How can one antibody surface accommodate charged lysines, exposed nonpolar side chains and the bare backbone of a glycine-rich loop? All three lie close together at this site on the target, a bacterial acyl carrier protein, and any polar group that the binder covers needs some compensation for the water it loses.

The target sequence is: MSKKIFKTIELHGSKSGEISLCNLSNPYGIGSSDILSIGVALKKESGIDWKVHIPYENLKDLITALQEIEKNNT

The starting antibody Fv is: VH: QVQLQESGPGLVKPSETLSLTCTVSGFSISKSILHWVRQAPGKGLEWLGVIANGKLTEYNTPFTSRLTISVDTSKNQFSLKLSSVTAADTAVYYCARKAVFDPDHWGQGTLVTVSS VL: EIVLTQSPDFQSVTPKEKVTITCRASQSVDDDLHWYQQKPDQSPKLLIKHTIIRDSGIPSRFSGSGSGTDFTLTINSLEAEDAATYYCQQLFESPFTFGQGTKLEIK

Backbone model:
Amino acid sequence: MSKKIFKTIELHGSKSGEISLCNLSNPYGIGSSDILSIGVALKKESGIDWKVHIPYENLKDLITALQEIEKNNT
Amino acid sequence: QVQLQESGPGLVKPSETLSLTCTVSGFSISKSILHWVRQAPGKGLEWLGVIANGKLTEYNTPFTSRLTISVDTSKNQFSLKLSSVTAADTAVYYCARKAVFDPDHWGQGTLVTVSS
Amino acid sequence: EIVLTQSPDFQSVTPKEKVTITCRASQSVDDDLHWYQQKPDQSPKLLIKHTIIRDSGIPSRFSGSGSGTDFTLTINSLEAEDAATYYCQQLFESPFTFGQGTKLEIK
């Protein structure tokens, strides 16, 4: 497995927290498809507290949903 | 539903080839990451090898000269052959499927005894 | 080859207590470390994948933590059915090695 960080975003309201967006290659051994890993750290220096793995096939629908959420709530 | 089942002879003579088959259902071998793992009686788990997407193989270092993992997609099977066996190869053999977004699935295991 | 060393090898525990099992890798495996439970005469069962993610149907009393070389499986409030042998496995680099196992028994 290898990890490539696309982006880190400061976690609003935290002292040192972050949201991380990463590509994972071979996440479950050789030949497994690449996935998006979204992690949340409450303190960056303490490591990721929660993460989810998302298929890239879902990315378009997720972006659309997040855009609608933003429009209606900010 | 995903299922895996090991089958093969329970007794193999020393110096012969151990042959096991894992019969699968509920998924495509050509899109799966399939492992063989064994466990000697009273011992820990030992990773043997993997076949990924029906063609990419990797084997644990001690087994590179003796172990072959192969597929028969028409029968929904993948297989293990271990040549030149000794008593040290006596173990329960498991097949397993790892998936990116599905639960892990394991066969029930099959005991193979290497004895004269 | 990446060697995974678990501690302890064996632990006798009382129900409702917190249990901690460690796994140390001989070199970094990033967060590509996974935990299995195996009960007598049963196949291994995946508990935790990628250090912190519970597999489907795994009770919330099981949690994982760590990164790099030092990893922990925690059972918060042990139940009797948790008596089993626990293994870590890395999928970072072939060969995909297991730890030697940690056996938990109920007092």

Numbering runs sequentially along each chain and follows no antibody scheme. Binder residues are marked VH or VL, and each replacement is made on the template, meaning the best design so far. All structures and all gains or losses in binding are computed predictions, with no measurement behind them.

## Step 1: VL D32V

What happens when VL D32V puts a small nonpolar side chain in place of an acid in CDR-L1? Predicted affinity is about the same, so the template stays. Valine lies against target M1 as aspartate does, and VL H34 gains a contact with target Y28. The charge at this position appears dispensable.

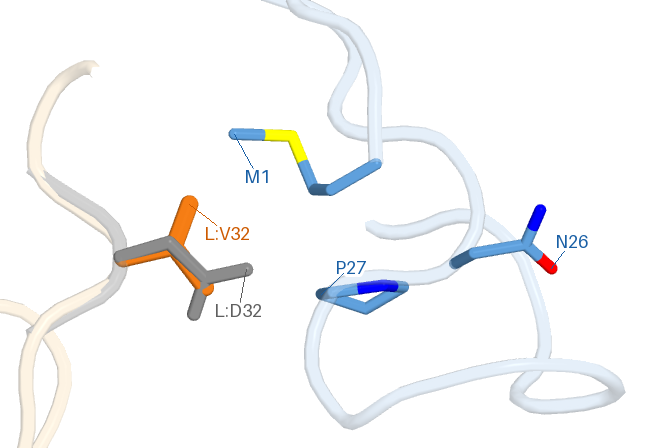
VL D32V is shown with the old side chain in gray, the new one in orange, and target M1, N26 and P27 in blue. Throughout, dashed lines are the polar contacts of just the one model drawn; only those that persist from model to model count as bonds in the text.

## Step 2: VL D31L

How does VL D31L, which swaps the neighboring acid for leucine, compare? Predicted binding is far weaker, and the replacement is dropped. The aspartate forms salt bridges with target K3 and K51, which leucine cannot do. The variant has no reliable modelled pose, but losing those charge pairs is a likely cause.

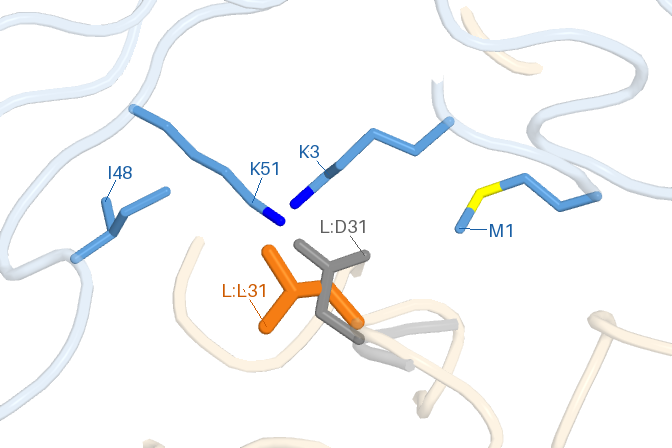
VL D31L is laid onto the template's pose beside target M1, K3, I48 and K51.

## Step 3: VL H50W

What does the larger ring of VL H50W do in CDR-L2? It gives a poorer predicted binder, and histidine stays. The histidine rests against target P27, Y28 and H53 and hydrogen-bonds to the P27 backbone, while its own backbone bonds to target K51. Tryptophan may be too bulky for this space, although its placement is too uncertain to show that.

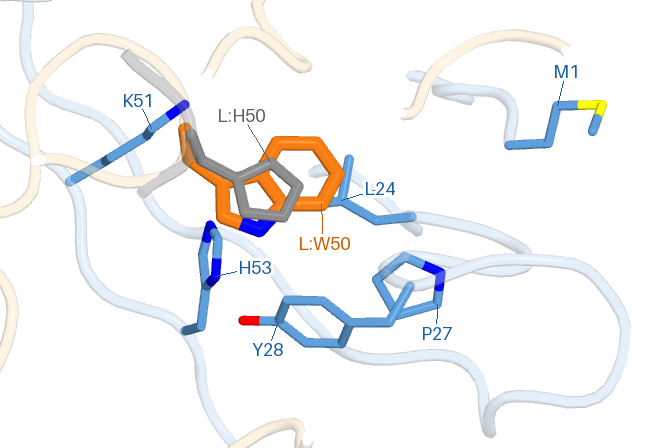
VL H50W appears among target M1, L24, P27, Y28, K51 and H53.

## Step 4: VL H50E

What if VL H50E puts a flexible acid at the same position? Predicted affinity is much lower, leaving the template unchanged. No dependable pose emerges, so the explanation is an inference: glutamate gives up the ring that meets target P27 and Y28, and its charge would be costly to bury there.

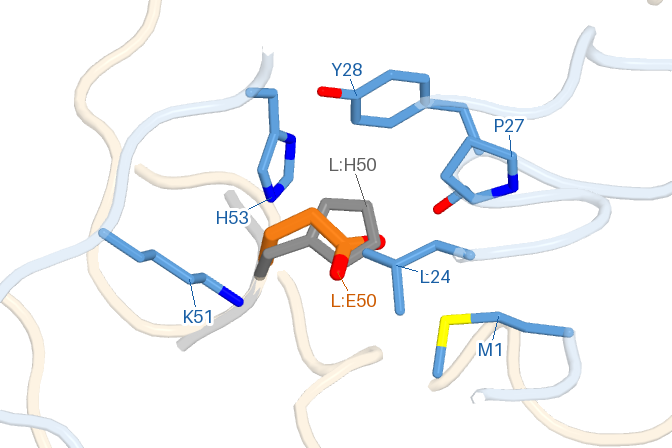
Target M1, L24, P27, Y28, K51 and H53 are drawn around VL H50E.

## Step 5: VL I53D

Does VL I53D, further along CDR-L2, help or hurt? The variant is a far poorer predicted binder and is set aside. Isoleucine sits against target K51 and H53, whereas the aspartate variant cannot be placed with confidence. A nearby lysine might seem to invite an acid, but lysine also has a long hydrocarbon stem, which probably suits a nonpolar partner here.

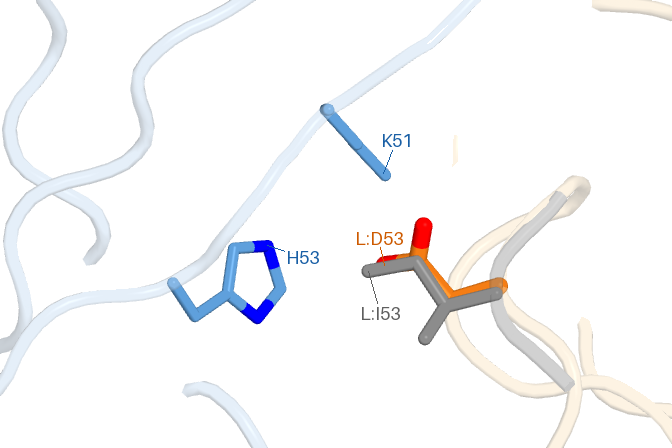
VL I53D is shown next to target K51 and H53.

## Step 6: VH A99G

What follows when VH A99G removes a methyl group from CDR-H3? Predicted binding is stronger, and this variant becomes the template. Alanine and glycine both merely graze target Y28, so their own contacts do not explain the gain. Neighboring VH K98 now rests against that tyrosine, suggesting that glycine's backbone freedom lets the loop settle differently.

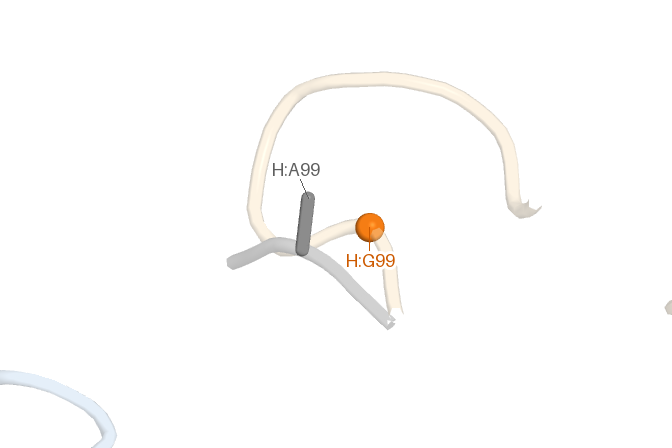
VH A99G is shown with no target residue near enough to be drawn.

## Step 7: VL D30Q

How does the design respond to VL D30Q, which trades a CDR-L1 acid for a longer, neutral amide? Predicted affinity is far lower, so aspartate is retained. In the template it touches target M1 and forms a salt bridge with target K3. The variant's pose is uncertain, but glutamine's hydrogen bonding presumably cannot make up for the missing charge.

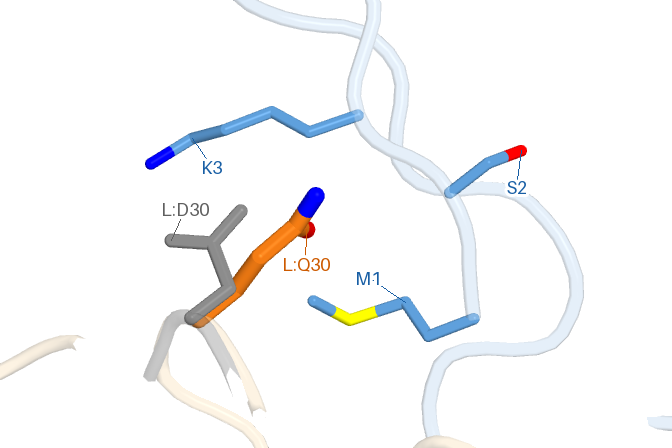
VL D30Q is overlaid on the template's pose near target M1, S2 and K3.

## Step 8: VH F101M

What is the effect of VH F101M, which exchanges a CDR-H3 ring for a flexible nonpolar chain? Predicted binding is weaker, and phenylalanine stays. The ring spans target I35, H53, I54 and P55, while methionine reaches only I35 and P55. Covering this patch seems to take breadth as well as hydrophobicity.

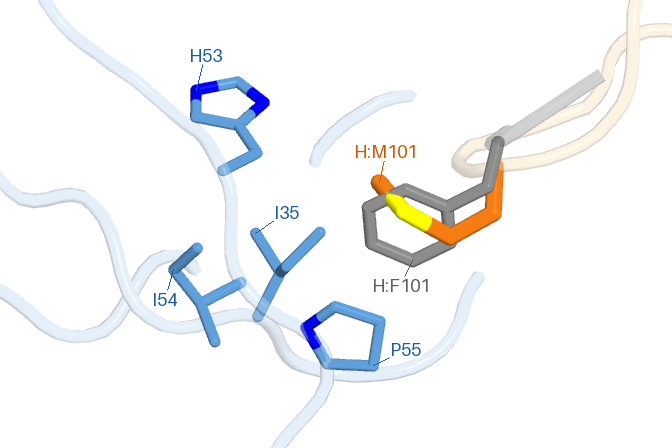
VH F101M appears with target I35, H53, I54 and P55.

## Step 9: VL I53N

Where does VL I53N, polar but uncharged, rank against the template? It is a poorer predicted binder and is not kept. Asparagine only brushes target K51 and H53, where isoleucine makes firm contact. Elsewhere, VL H50 gains a contact with target M1, and VH F101 loses one with target I54. The penalty is smaller than with aspartate, suggesting that lost nonpolar packing hurts and a negative charge adds to the cost.

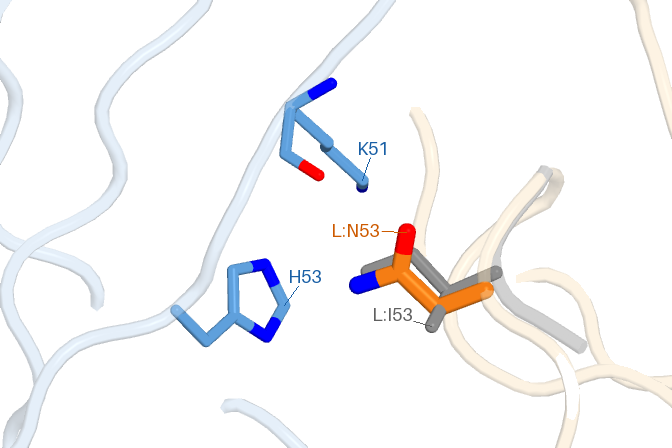
Target K51 and H53 are drawn beside VL I53N.

## Step 10: VH V50L

What difference does one extra carbon make in the CDR-H2 replacement VH V50L? Predicted binding is much weaker, so valine remains. Valine touches I30 in the target's glycine-rich loop, and the leucine variant yields no trustworthy pose. Since both side chains are nonpolar, leucine's length or branching is the likely problem.

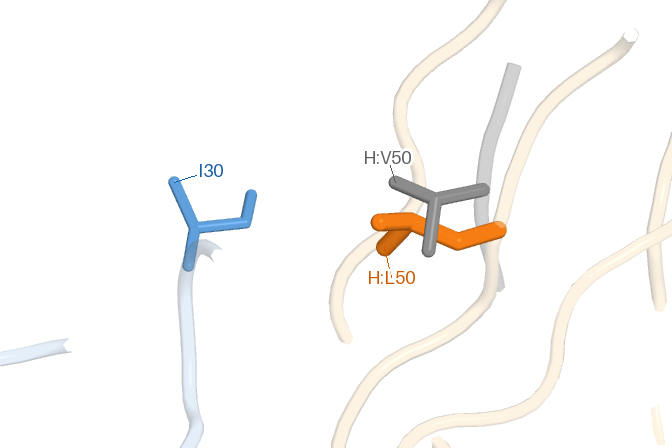
VH V50L is shown with target I30.

## Step 11: VL D32S

How does VL D32S fare, with a small hydroxyl side chain in CDR-L1? Predicted affinity is higher, and the replacement joins VH A99G in the template. Serine touches target M1 just as aspartate does, so the contacts offer no explanation. Valine also removes the charge but brings no gain on the earlier template, which hints that serine's size or polarity matters.

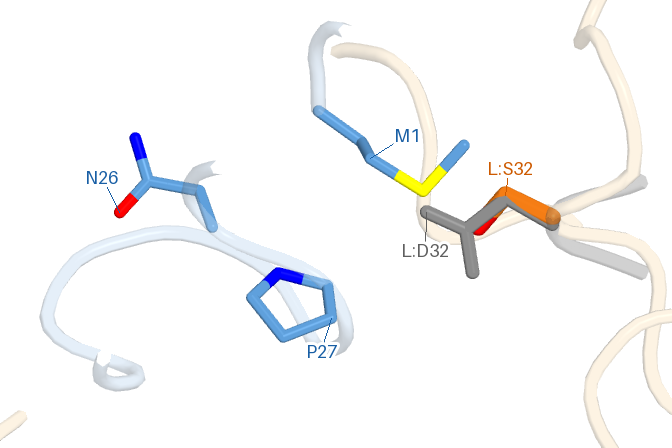
VL D32S appears alongside target M1, N26 and P27.

## Step 12: VH F101S

What does serine do in CDR-H3, as VH F101S? The result is a poorer predicted binder, and the template holds. Phenylalanine's contacts with target I35, H53, I54 and P55 shrink to a glancing touch on P55, and VH K98 loses its contact with target Y28. As with methionine, reduced coverage of the patch probably accounts for the decline.

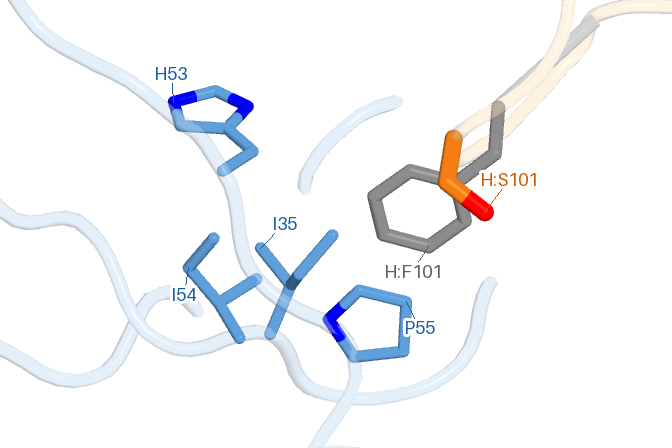
Target I35, H53, I54 and P55 are shown with VH F101S.

## Step 13: VH A52Q

What comes of VH A52Q, which lengthens a CDR-H2 side chain and makes it polar? Predicted affinity is much lower, and alanine is kept. Its methyl group lies against target I30. Glutamine may crowd that loop or press an amide against nonpolar surface, but the modelled pose is too uncertain to say which.

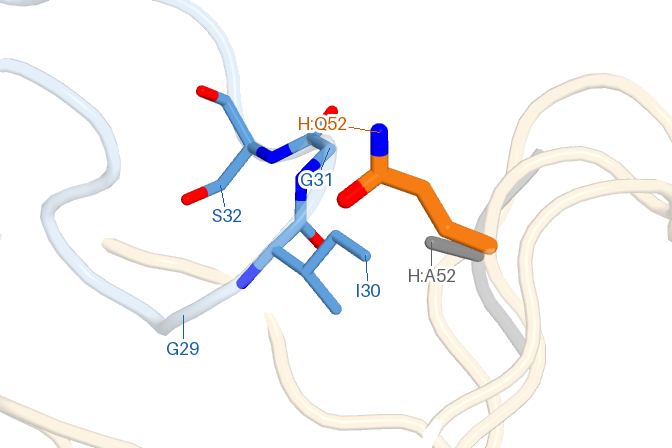
VH A52Q is laid onto the template's pose beside target G29, I30, G31 and S32.

## Step 14: VL H50F

Which way does VL H50F move the design, with a phenyl ring in CDR-L2? Predicted binding is stronger, and the replacement enters the template. Phenylalanine gives up the hydrogen bonds that histidine makes in the preceding template to target Y28 and the P27 backbone. It keeps the packing against target P27, Y28 and H53 and the backbone bond to K51, and it also reaches M1 and L24.

Nearby, VH V100 gains a backbone hydrogen bond to target Y28, and VL I52 reaches target I48. VL H34 and VL K49 lose contact with target Y28, as does VH V50 with target I30. Taken with tryptophan and glutamate, the result suggests that a nonpolar ring of moderate size is worth more here than histidine's side-chain hydrogen bonds.

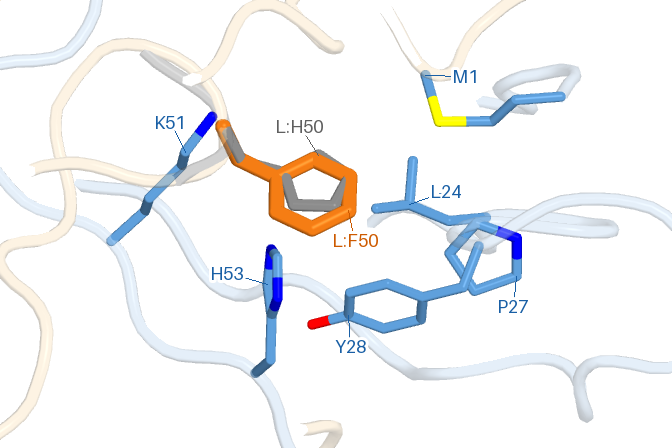
VL H50F is drawn among target M1, L24, P27, Y28, K51 and H53.

## Step 15: VL I52D

What happens when VL I52D places an acid in CDR-L2? Predicted affinity is lower, so isoleucine stays. Aspartate forms a salt bridge with target K51 but gives up isoleucine's packing against target I48, W50 and K51. The salt bridge from VL D31 to target K3 also disappears, as does the backbone bond between VH V100 and target Y28. The new charge pair apparently does not repay these losses.

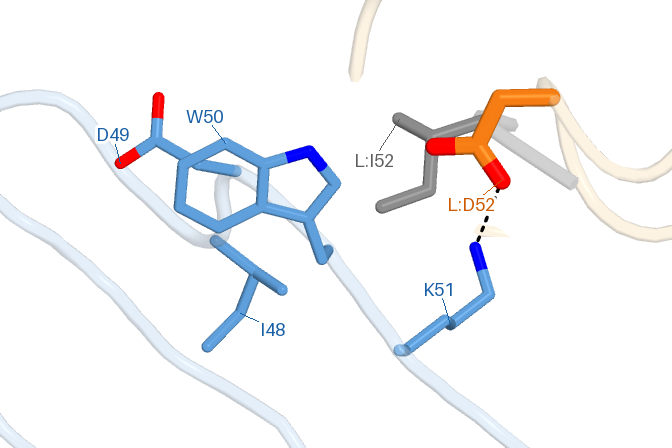
VL I52D appears with target I48, D49, W50 and K51.

## The resulting design

The best design overall comes from step 14 and carries VH A99G, VL D32S and VL H50F. It is a far better predicted binder than the start, and its interface is modelled with confidence.

Its sequence is: VH: QVQLQESGPGLVKPSETLSLTCTVSGFSISKSILHWVRQAPGKGLEWLGVIANGKLTEYNTPFTSRLTISVDTSKNQFSLKLSSVTAADTAVYYCARKGVFDPDHWGQGTLVTVSS VL: EIVLTQSPDFQSVTPKEKVTITCRASQSVDDSLHWYQQKPDQSPKLLIKFTIIRDSGIPSRFSGSGSGTDFTLTINSLEAEDAATYYCQQLFESPFTFGQGTKLEIK

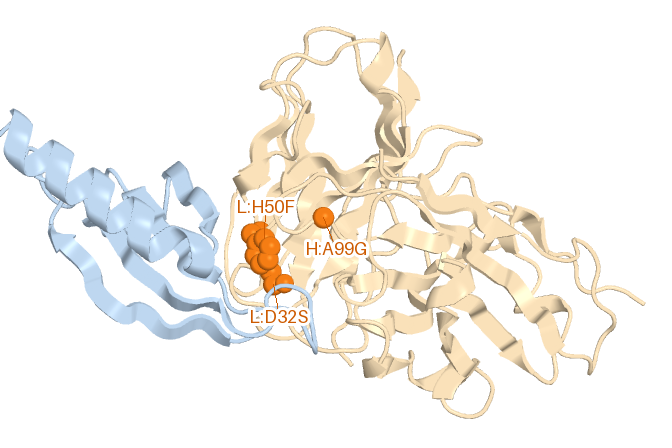
The whole final complex is shown with the target in pale blue, the binder in pale orange and the side chains that differ from the start as orange spheres.

## What this target wants

The predictions favor acids at VL 30 and VL 31, where both pair with target K3 and the latter also with K51. In CDR-L2 they favor nonpolar side chains: phenylalanine at VL 50 against target L24, P27, Y28 and H53, and isoleucines at VL 52 and VL 53 alongside target K51. The same lysine thus takes a charged partner from one loop and nonpolar partners from another.

On VH, the predictions favor a broad ring at position 101 over target I35, H53, I54 and P55, and compact nonpolar residues at positions 50 and 52 near target I30. Glycine at VH 99 and serine at VL 32 are also preferred, for less certain reasons. VH N53 and VL F92 hydrogen-bond to the backbones of target G31 and M1, respectively, though no replacement tests their importance.

The changes to avoid, by these predictions, are neutralizing VL 30 or VL 31, putting tryptophan or glutamate at VL 50, making VL 52 acidic or VL 53 polar, removing the ring at VH 101, and lengthening VH 50 or VH 52.